Substitutions in an antibody Fv directed at an HNH domain-containing protein

The target was an HNH domain-containing protein from Eubacteriales.

Target sequence: MTERLLNWLKSLIASGDVHPFYCSSQWVRLSHEVLDMDKHECQICKQRGRYRRADLVHHVNHVKDAPERALDIWYTDADGNRKRNLISVCKDCHETVCHPERMRKCSGGAPLTIERWD

Starting Fv, numbered sequentially along each chain: VH: EVQLLESGGGLVQPGGSLRLSCAASGFTEPISVDSWVRQAPGKGLEWVSSIISRAGNTYYADSVKGRFTISRDNSKNTLYLQMNSLRAEDTAVYYCARNNFNFGVTSTLTIVWGQGTTVTVSS VL: QAVLTQPASLSASPGASASLTCTLRSGISVGEYGIYWYQQKPGSPPQYLLRYMSDSDKQQGSGVPSRFSGSKDASANAGILLISGLQSEDEADYYCMIFDGNILVFGGGTKLTVL

Computed backbone of the complex, before any changes:
């Protein structure tokens, strides 16, 4: 992530509305890459032993808490283990497991992924 | 390693209340499903309630709806079960169980049970 | 109608194999669910053994011997826990479980006797 993009994202967090980040071309392209990487399977349902189509990408480390990782698919945890920072999820898991908050659409049409908020 | 420790069990009269706690320590996976599961003497495992660590959504078995409340203090990594209007059939060992969603290089679900705390509802 | 049905008891000889079944009720398919298995010995909490969804999507619990394995019998609509090379320490209660969304659904348990 470039320093310019990071500073922009930090300004969005300070304003209380990160929605423009989730509409950015950088995020939209990366979210498609993650969905393809996960074969459009919900990663939470998969660990429960269910196959469900993923519709969006979720930040395991919330953007407001770790804006420098917002475009990182992977991160290294405190124990030195590599972990996914971005996971593909279905809408139901996003709303009932990942976030309590409602999703919003991007300007100019329906989003390709619906991970919106942190 | 994740460790779970239940507390708050005891002897209580029918109609009474108890609050169970489950303190978790170890790995801090950001997404988990925390559950209470009970086992009456000589009986099988019965799911009681679940809460999602992030979303906070709660789920209850029909046998406890309206009487029991599950909650979680994320800052203390502690799960609670408030039990009101207790009945004799609530007598059981109460386990907490934590199912952590692990998205590492090898995707694994971490599943841990506590040792249990005994609740006895008796006149 | 119980969601998961297990036989109440099963007996097998030391060194033999035991096949424990977990049958899903009509209207839900074993092919759509990962089947979780737990072992419980008297006076102890349940211990996670394994999860089976398919041969390419399964997990062995930490420290669980490879003689414990999972499978499915689609024609019987059942998950299977196979215990090969039975030892006296395998005498225990065995529970299956599935997630129904964000809730846990347990079978009634099978008491395995090794005699």
């Amino acid at each position: 992530m470039t320093e310019r993009l990071l500073n922009w994202l930090k300004s969005l967090i300070a304003s209380g509305d990160v929605h423009p980040f989730y509409c950015s071309s950088q995020w939209v392209r990366l979210s498609h890459e993650v969905l393809d990487m996960d074969k459009h399977e919900c990663q939470i349902c998969k660990q429960r032993g269910r196959y469900r189509r993923a519709d969006l990408v979720h930040h395991v480390n919330h953007v407001k808490d770790a804006p420098e990782r917002a475009l990182d698919i992977w991160y290294t945890d405190a124990d030195g283990n590599r972990k996914r920072n971005l996971i593909s999820v279905c809408k139901d898991c996003h709303e009932t497991v990942c976030h309590p908050e409602r999703m919003r659409k991007c300007s100019g049409g329906a989003p390709l992924t619906i991970e919106r908020w942190d | 390693e994740v460790q779970l420790l239940e507390s708050g069990g005891g002897l209580v009269q029918p109609g009474g209340s108890l609050r169970l706690s489950c303190a978790a320590s170890g790995f801090t996976e950001p997404i988990s499903v925390d559950s209470w599961v009970r086992q009456a003497p000589g009986k099988g495992l019965e799911w009681v309630s679940s809460i999602i660590s992030r979303a906070g959504n709660t789920y209850y078995a029909d046998s406890v709806k309206g009487r029991f409340t599950i909650s979680r203090d994320n800052s203390k990594n502690t799960l609670y079960l408030q039990m009101n209007s207790l009945r004799a059939e609530d007598t059981a060992v109460y386990y907490c169980a934590r199912n952590n969603f692990n998205f590492g290089v090898t995707s694994t679900l971490t599943i841990v049970w506590g040792q249990g705390t005994t609740v006895t509802v008796s006149s | 109608q119980a969601v998961l049905t297990q036989p109440a008891s099963l007996s097998a000889s030391p060194g033999a194999s035991a096949s424990l079944t977990c049958t899903l009720r009509s209207g839900i398919s074993v092919g759509e669910y990962g089947i979780y298995w737990y072992q419980q010995k008297p006076g102890s909490p349940p211990q996670y053994l394994l999860r089976y969804m398919s041969d390419s999507d399964k997990q062995q619990g930490s420290g669980v011997p490879s003689r414990f394995s999972g499978s499915k019998d689609a024609s019987a609509n059942a998950g299977i826990l196979l215990i090969s090379g039975l030892q006296s320490e395998d005498e225990a209660d065995y529970y299956c479980m599935i997630f129904d969304g964000n809730i846990l659904v347990f079978g009634g348990g099978t008491k395995l006797t090794v005699l």

All structures and binding changes described here came from computational modelling of the interface, and none was measured.

In the first round, heavy V105P was predicted to be neutral. The valine, in CDR-H3, only grazed target W74 and R82, whereas proline rested against W74. Closer contact with the aromatic ring brought no evident advantage, and the starting design remained the parent sequence.

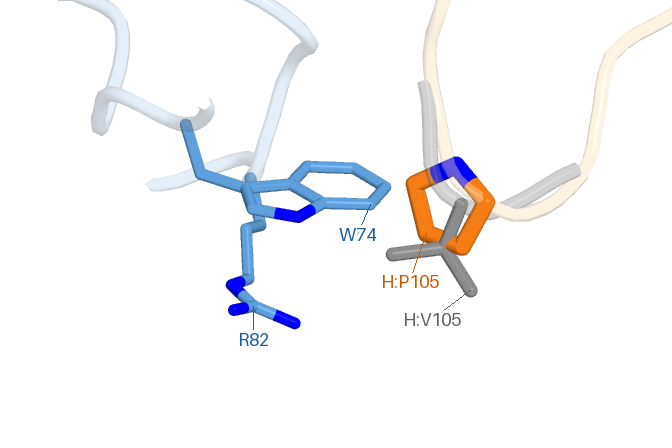
Heavy V105P beside target W74 and R82, with the old side chain in gray, the new one in orange and target residues in blue. These views use one predicted model apiece and draw its polar contacts as dashes; the discussion ignores those that don't recur across predictions.

Round 2 combined heavy R54T/F103W with light M53Y, and predicted binding was far weaker. In the parent sequence, heavy R54 in CDR-H2 hydrogen-bonded to target H58, H62 and the V60 backbone. Heavy F103 in CDR-H3 lay among target Q43, Q47, R84 and I87, while light M53 in CDR-L2 touched target G49 and Y51. The variant could not be placed reliably on the target, and the loss could not be assigned to any one substitution.

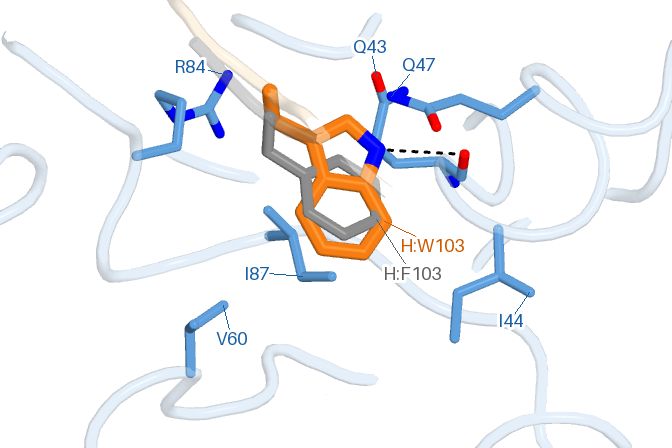
Heavy F103W with target Q43, I44, Q47, V60, R84 and I87.

Heavy R54N, in round 3, was predicted to be deleterious. No dependable structure of the complex emerged, but asparagine, although polar, may have been too short to reach the target histidines that arginine had engaged.

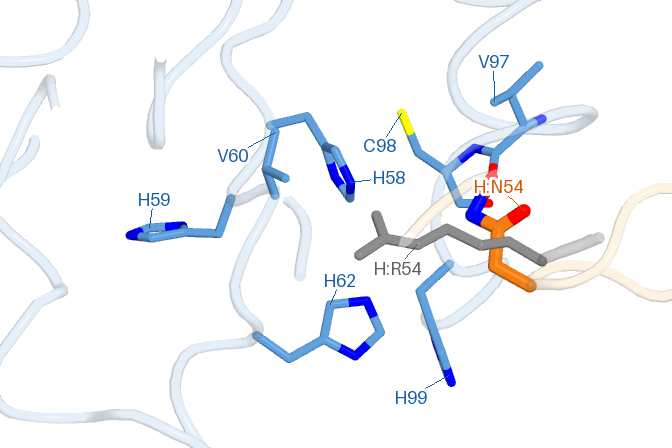
Heavy R54N with target H58, V60, H62 and nearby residues.

In round 4, heavy R54E left predicted binding essentially unchanged. Glutamate kept a hydrogen bond to target H62 and leaned on C98, although the bonds to H58 and V60 disappeared, as did the contacts of light M53 and D57 with target Y51. Tolerance of a charge reversal suggested that reach and hydrogen bonding mattered more here than positive charge. The parent sequence was retained.

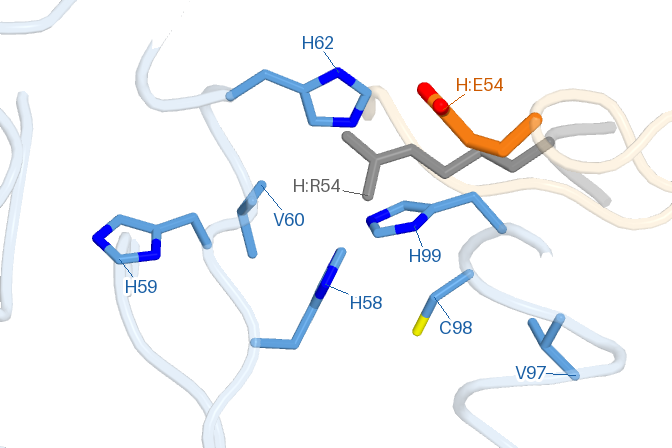
Heavy R54E with target H58, H62, C98 and nearby residues.

Round 5 introduced heavy F101W, which was predicted to be strongly deleterious. This CDR-H3 phenylalanine had nestled against I44, Q47 and R48 on a target helix. The tryptophan variant gave no trustworthy binding geometry, possibly because its larger ring system did not fit the space that phenylalanine filled.

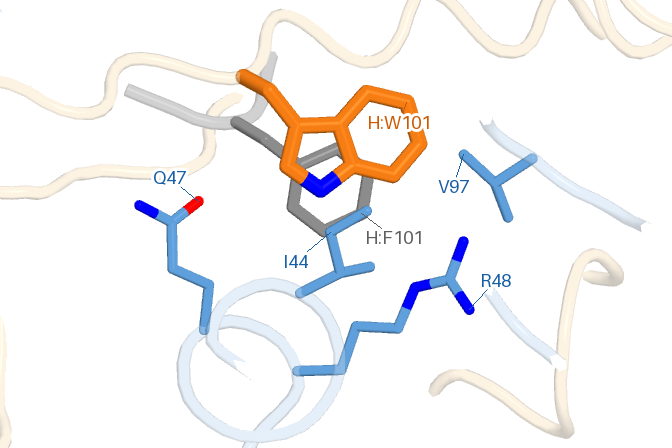
Heavy F101W with target I44, Q47, R48 and V97.

Heavy P30G was predicted to be neutral in round 6 and was not kept. Removing the CDR-H1 proline ended its contact with target V60. Heavy E29 and N102 also lost their interactions with target K83, and heavy R54 its close fit against target H62. A new contact between heavy I31 and target V97 may have offset these losses.

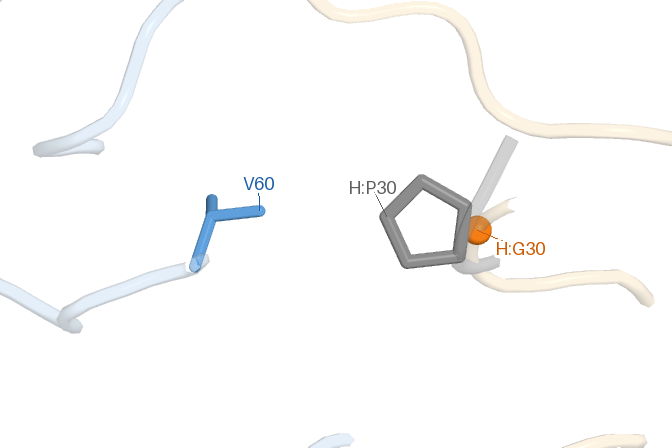
Heavy P30G with target V60.

With light N102R, in round 7, predicted binding became much weaker. The CDR-L3 asparagine had hydrogen-bonded to target R48. The new complex was too uncertain to interpret, but arginine would replace a hydrogen-bond acceptor with a bulky positive group beside another arginine, a plausible source of repulsion.

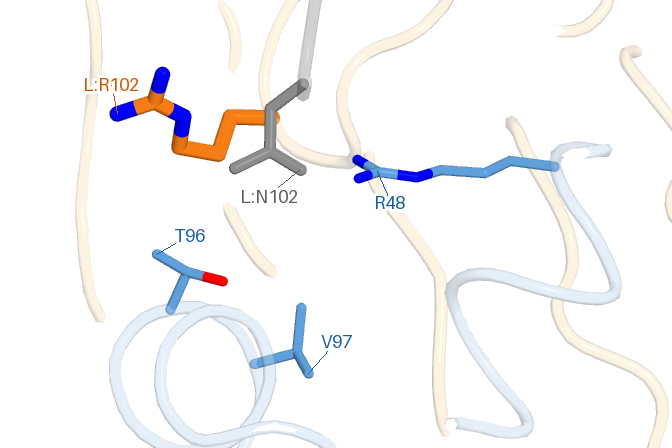
Light N102R with target R48, T96 and V97.

Round 8 tested heavy I52F, and predicted binding stayed about the same. The CDR-H2 isoleucine touched target V97, and phenylalanine extended this contact to R48 and T96. However, hydrogen bonds from heavy N102 to target K83 and from heavy S107 to target Q47 were lost, perhaps cancelling the added packing. Isoleucine stayed in the parent sequence.

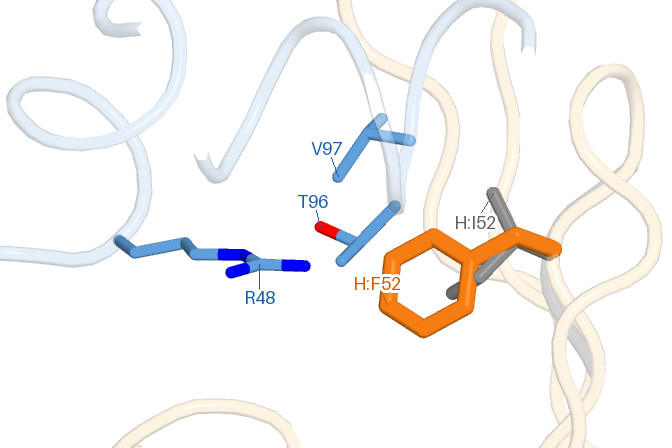
Heavy I52F with target R48, T96 and V97.

In round 9, heavy N99Q was predicted to be beneficial. The CDR-H3 asparagine had made no persistent contact, whereas glutamine, longer by a methylene group, hydrogen-bonded to target R48. Heavy L109 also settled against that arginine and formed a backbone hydrogen bond to target Q47, and the heavy R54 backbone bonded to target H99. The extra length probably brought the amide within reach of the guanidinium group. This variant became the parent sequence.

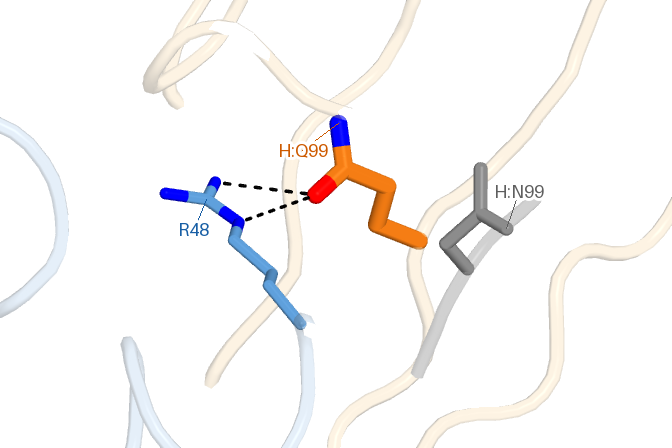
Heavy N99Q with target R48.

Round 10 combined heavy R54E/A55S/S107G, and predicted binding was far stronger. Heavy E54 gave up the arginine's contacts with target V60 and H99, but hydrogen-bonded to H58 and H62 and lay against C98. Where heavy A55 had only brushed the surface, serine bonded to the backbone of target T96 and, through its own main chain, to that of V97. Heavy G107 used its backbone to maintain the hydrogen bond to target Q47. In addition, heavy N57 bonded to the target T96 backbone and heavy V105 met target W74, while heavy I52 withdrew from target T96.

Because heavy R54E alone had been neutral in an earlier parent sequence, the gain may have depended on the accompanying changes, but no single substitution could be credited. All three were carried forward.

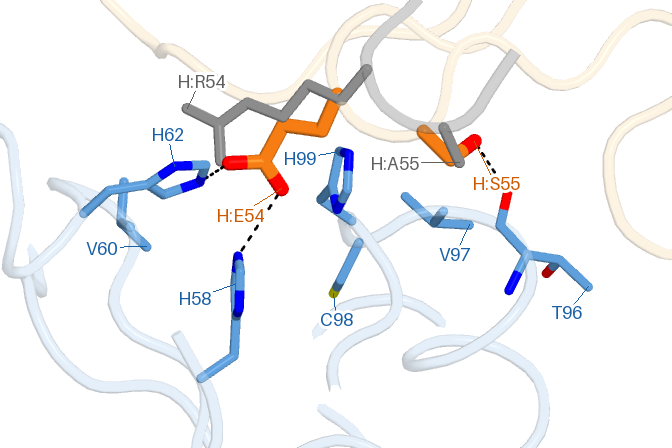
Heavy R54E/A55S with target H58, V60, H62, T96, V97, C98 and H99.

Heavy I52V/Q99E/N100S gave weaker predicted binding in round 11. Heavy V52 still touched target V97, heavy E99 formed a salt bridge with target R48, and heavy S100 added a backbone hydrogen bond to target Q47. Meanwhile, heavy F103 shifted from target Q47 to I44, heavy V105 left target W74, and heavy L109 lost its bond to target Q47. These disturbances along CDR-H3 may have outweighed the new polar contacts, although the individual effects were not separated.

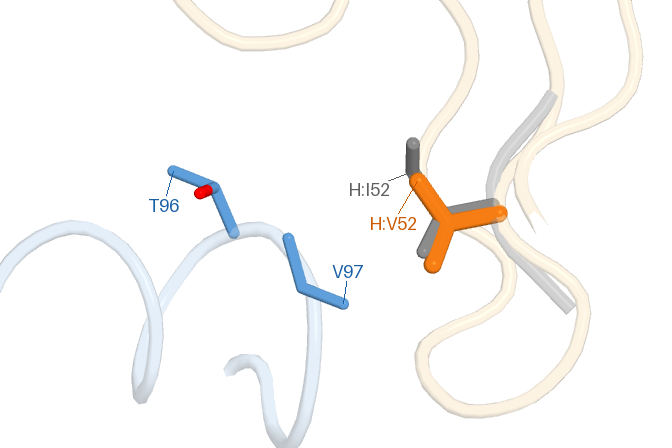
Heavy I52V with target T96 and V97.

In round 12, heavy Q99M was predicted to be deleterious. Methionine, similar to glutamine in length but lacking its amide, made no lasting contact with the target. The hydrogen bond to target R48 disappeared, together with the packing of heavy L109 against that residue. The position therefore appeared to need a hydrogen-bond acceptor as well as reach.

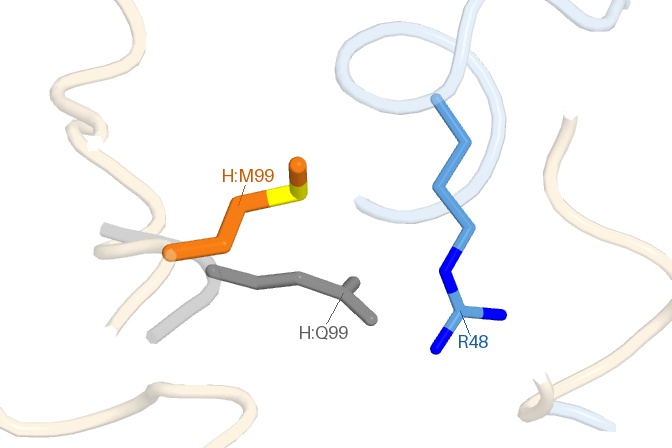
Heavy Q99M with target R48.

Round 13 introduced heavy E54I, and predicted binding was much weaker. Isoleucine preserved the contact with target C98 but could not hydrogen-bond to H58 or H62, and neighbouring heavy S55 lost its main-chain bond to target V97. Together with the results for arginine and asparagine, this pointed to a preference for a long polar side chain facing the histidines.

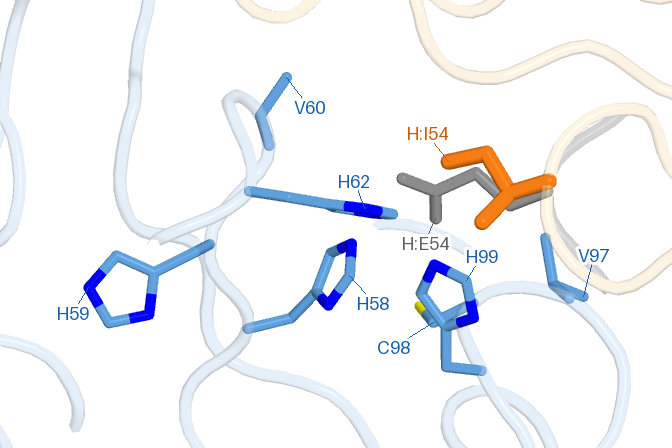
Heavy E54I with target H58, H62, V97, C98 and nearby residues.

Light F99L, in round 14, was predicted to be beneficial. Both phenylalanine and leucine at this CDR-L3 position lay against target R48, and the only other change was the loss of a hydrogen bond between light N102 and target T96. The smaller side chain may have fitted more easily beside the arginine, but the contacts did not explain the gain. The substitution entered the parent sequence.

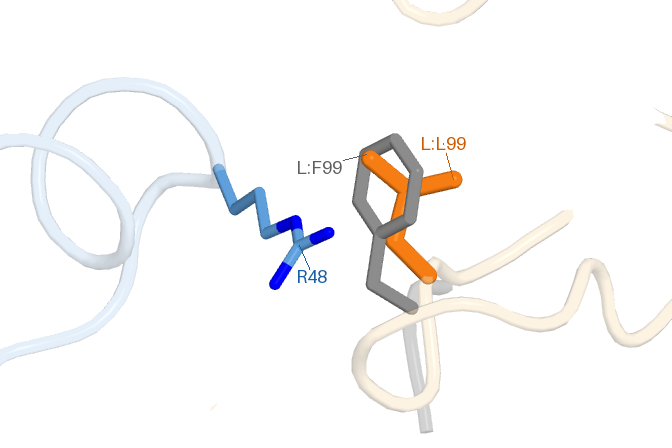
Light F99L with target R48.

In round 15, heavy G107L was predicted to be strongly deleterious. Leucine pressed against target Q43 and Q47 in place of the glycine's backbone hydrogen bond to Q47. Heavy T28 in CDR-H1 lost its contacts with target D77 and K83, although heavy N102 gained a bond to that lysine. Since serine and glycine had both supported hydrogen bonding here, the bulk of leucine may have altered how the heavy chain sat on the target.

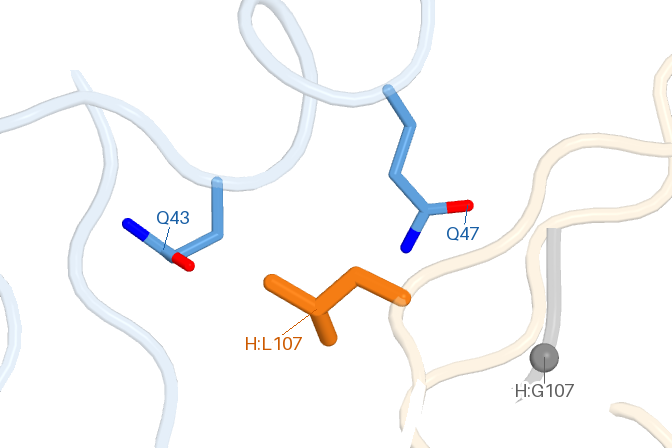
Heavy G107L with target Q43 and Q47, the old binder superimposed on the new pose.

Heavy N57M made no appreciable difference to predicted binding in round 16. This CDR-H2 position exchanged a hydrogen bond to the backbone of target T96 for packing against the same residue, apparently an even trade. Asparagine was retained.

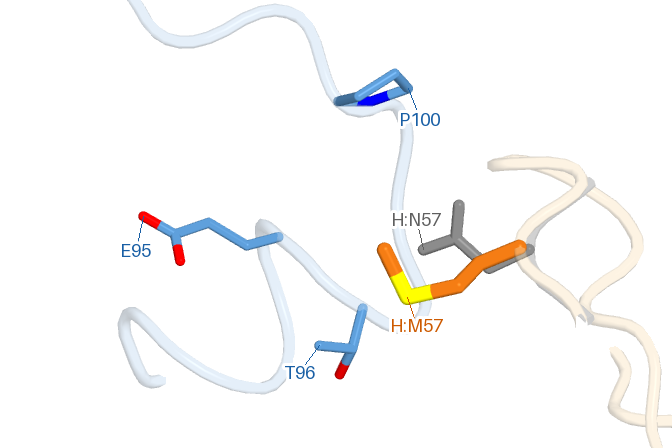
Heavy N57M with target E95, T96 and P100.

Round 17 tested light D57T, which was predicted to be neutral. The CDR-L2 aspartate had bonded to target Y51 in the starting design but by now had no stable partner on the target, and threonine found none either. The backbone bond from heavy G107 to target Q47 was lost without evident cost. The substitution was not adopted.

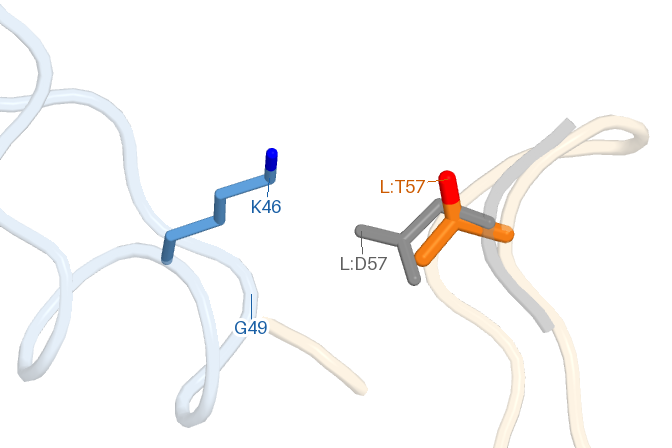
Light D57T with target K46 and G49.

The best design was thus the product of round 14, carrying heavy R54E/A55S/N99Q/S107G and light F99L. Its predicted binding was far stronger than that of the starting Fv, and its interface was modelled with confidence.

Final sequence: VH: EVQLLESGGGLVQPGGSLRLSCAASGFTEPISVDSWVRQAPGKGLEWVSSIISESGNTYYADSVKGRFTISRDNSKNTLYLQMNSLRAEDTAVYYCARQNFNFGVTGTLTIVWGQGTTVTVSS VL: QAVLTQPASLSASPGASASLTCTLRSGISVGEYGIYWYQQKPGSPPQYLLRYMSDSDKQQGSGVPSRFSGSKDASANAGILLISGLQSEDEADYYCMILDGNILVFGGGTKLTVL

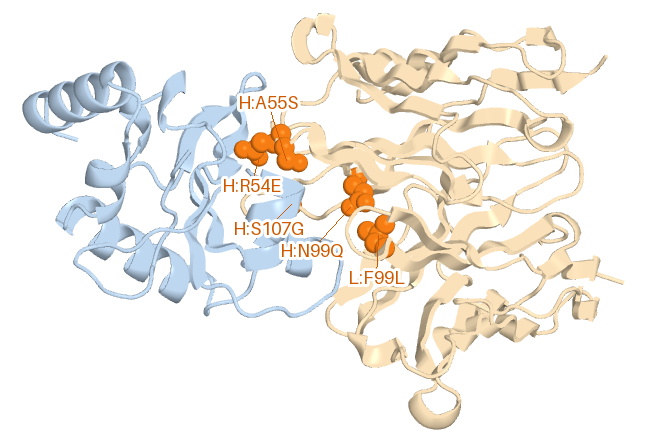
The final complex, with the target in pale blue, the binder in pale orange and side chains that differ from the start as orange spheres.

Overall, the predictions favored a binder that closely surrounded Q47 and R48 on the target helix. Target R48 was best served by neutral amides, glutamine at heavy 99 and asparagine at light 102, alongside phenylalanine at heavy 101 and leucine at light 99 and heavy 109. Near target Q47, the best design kept a small residue at heavy 107 and phenylalanine at heavy 103. At a second patch, the predictions favored a long polar side chain at heavy 54 to reach target H58 and H62, with the best result coming from glutamate accompanied by a heavy 55 serine that bonded to the target backbone.

The changes to avoid were added bulk at heavy 101 or 107, arginine at light 102, and shorter or nonpolar side chains at heavy 54 or 99. Extra packing at heavy 52, 57 or 105 was tolerated but brought no gain in predicted binding.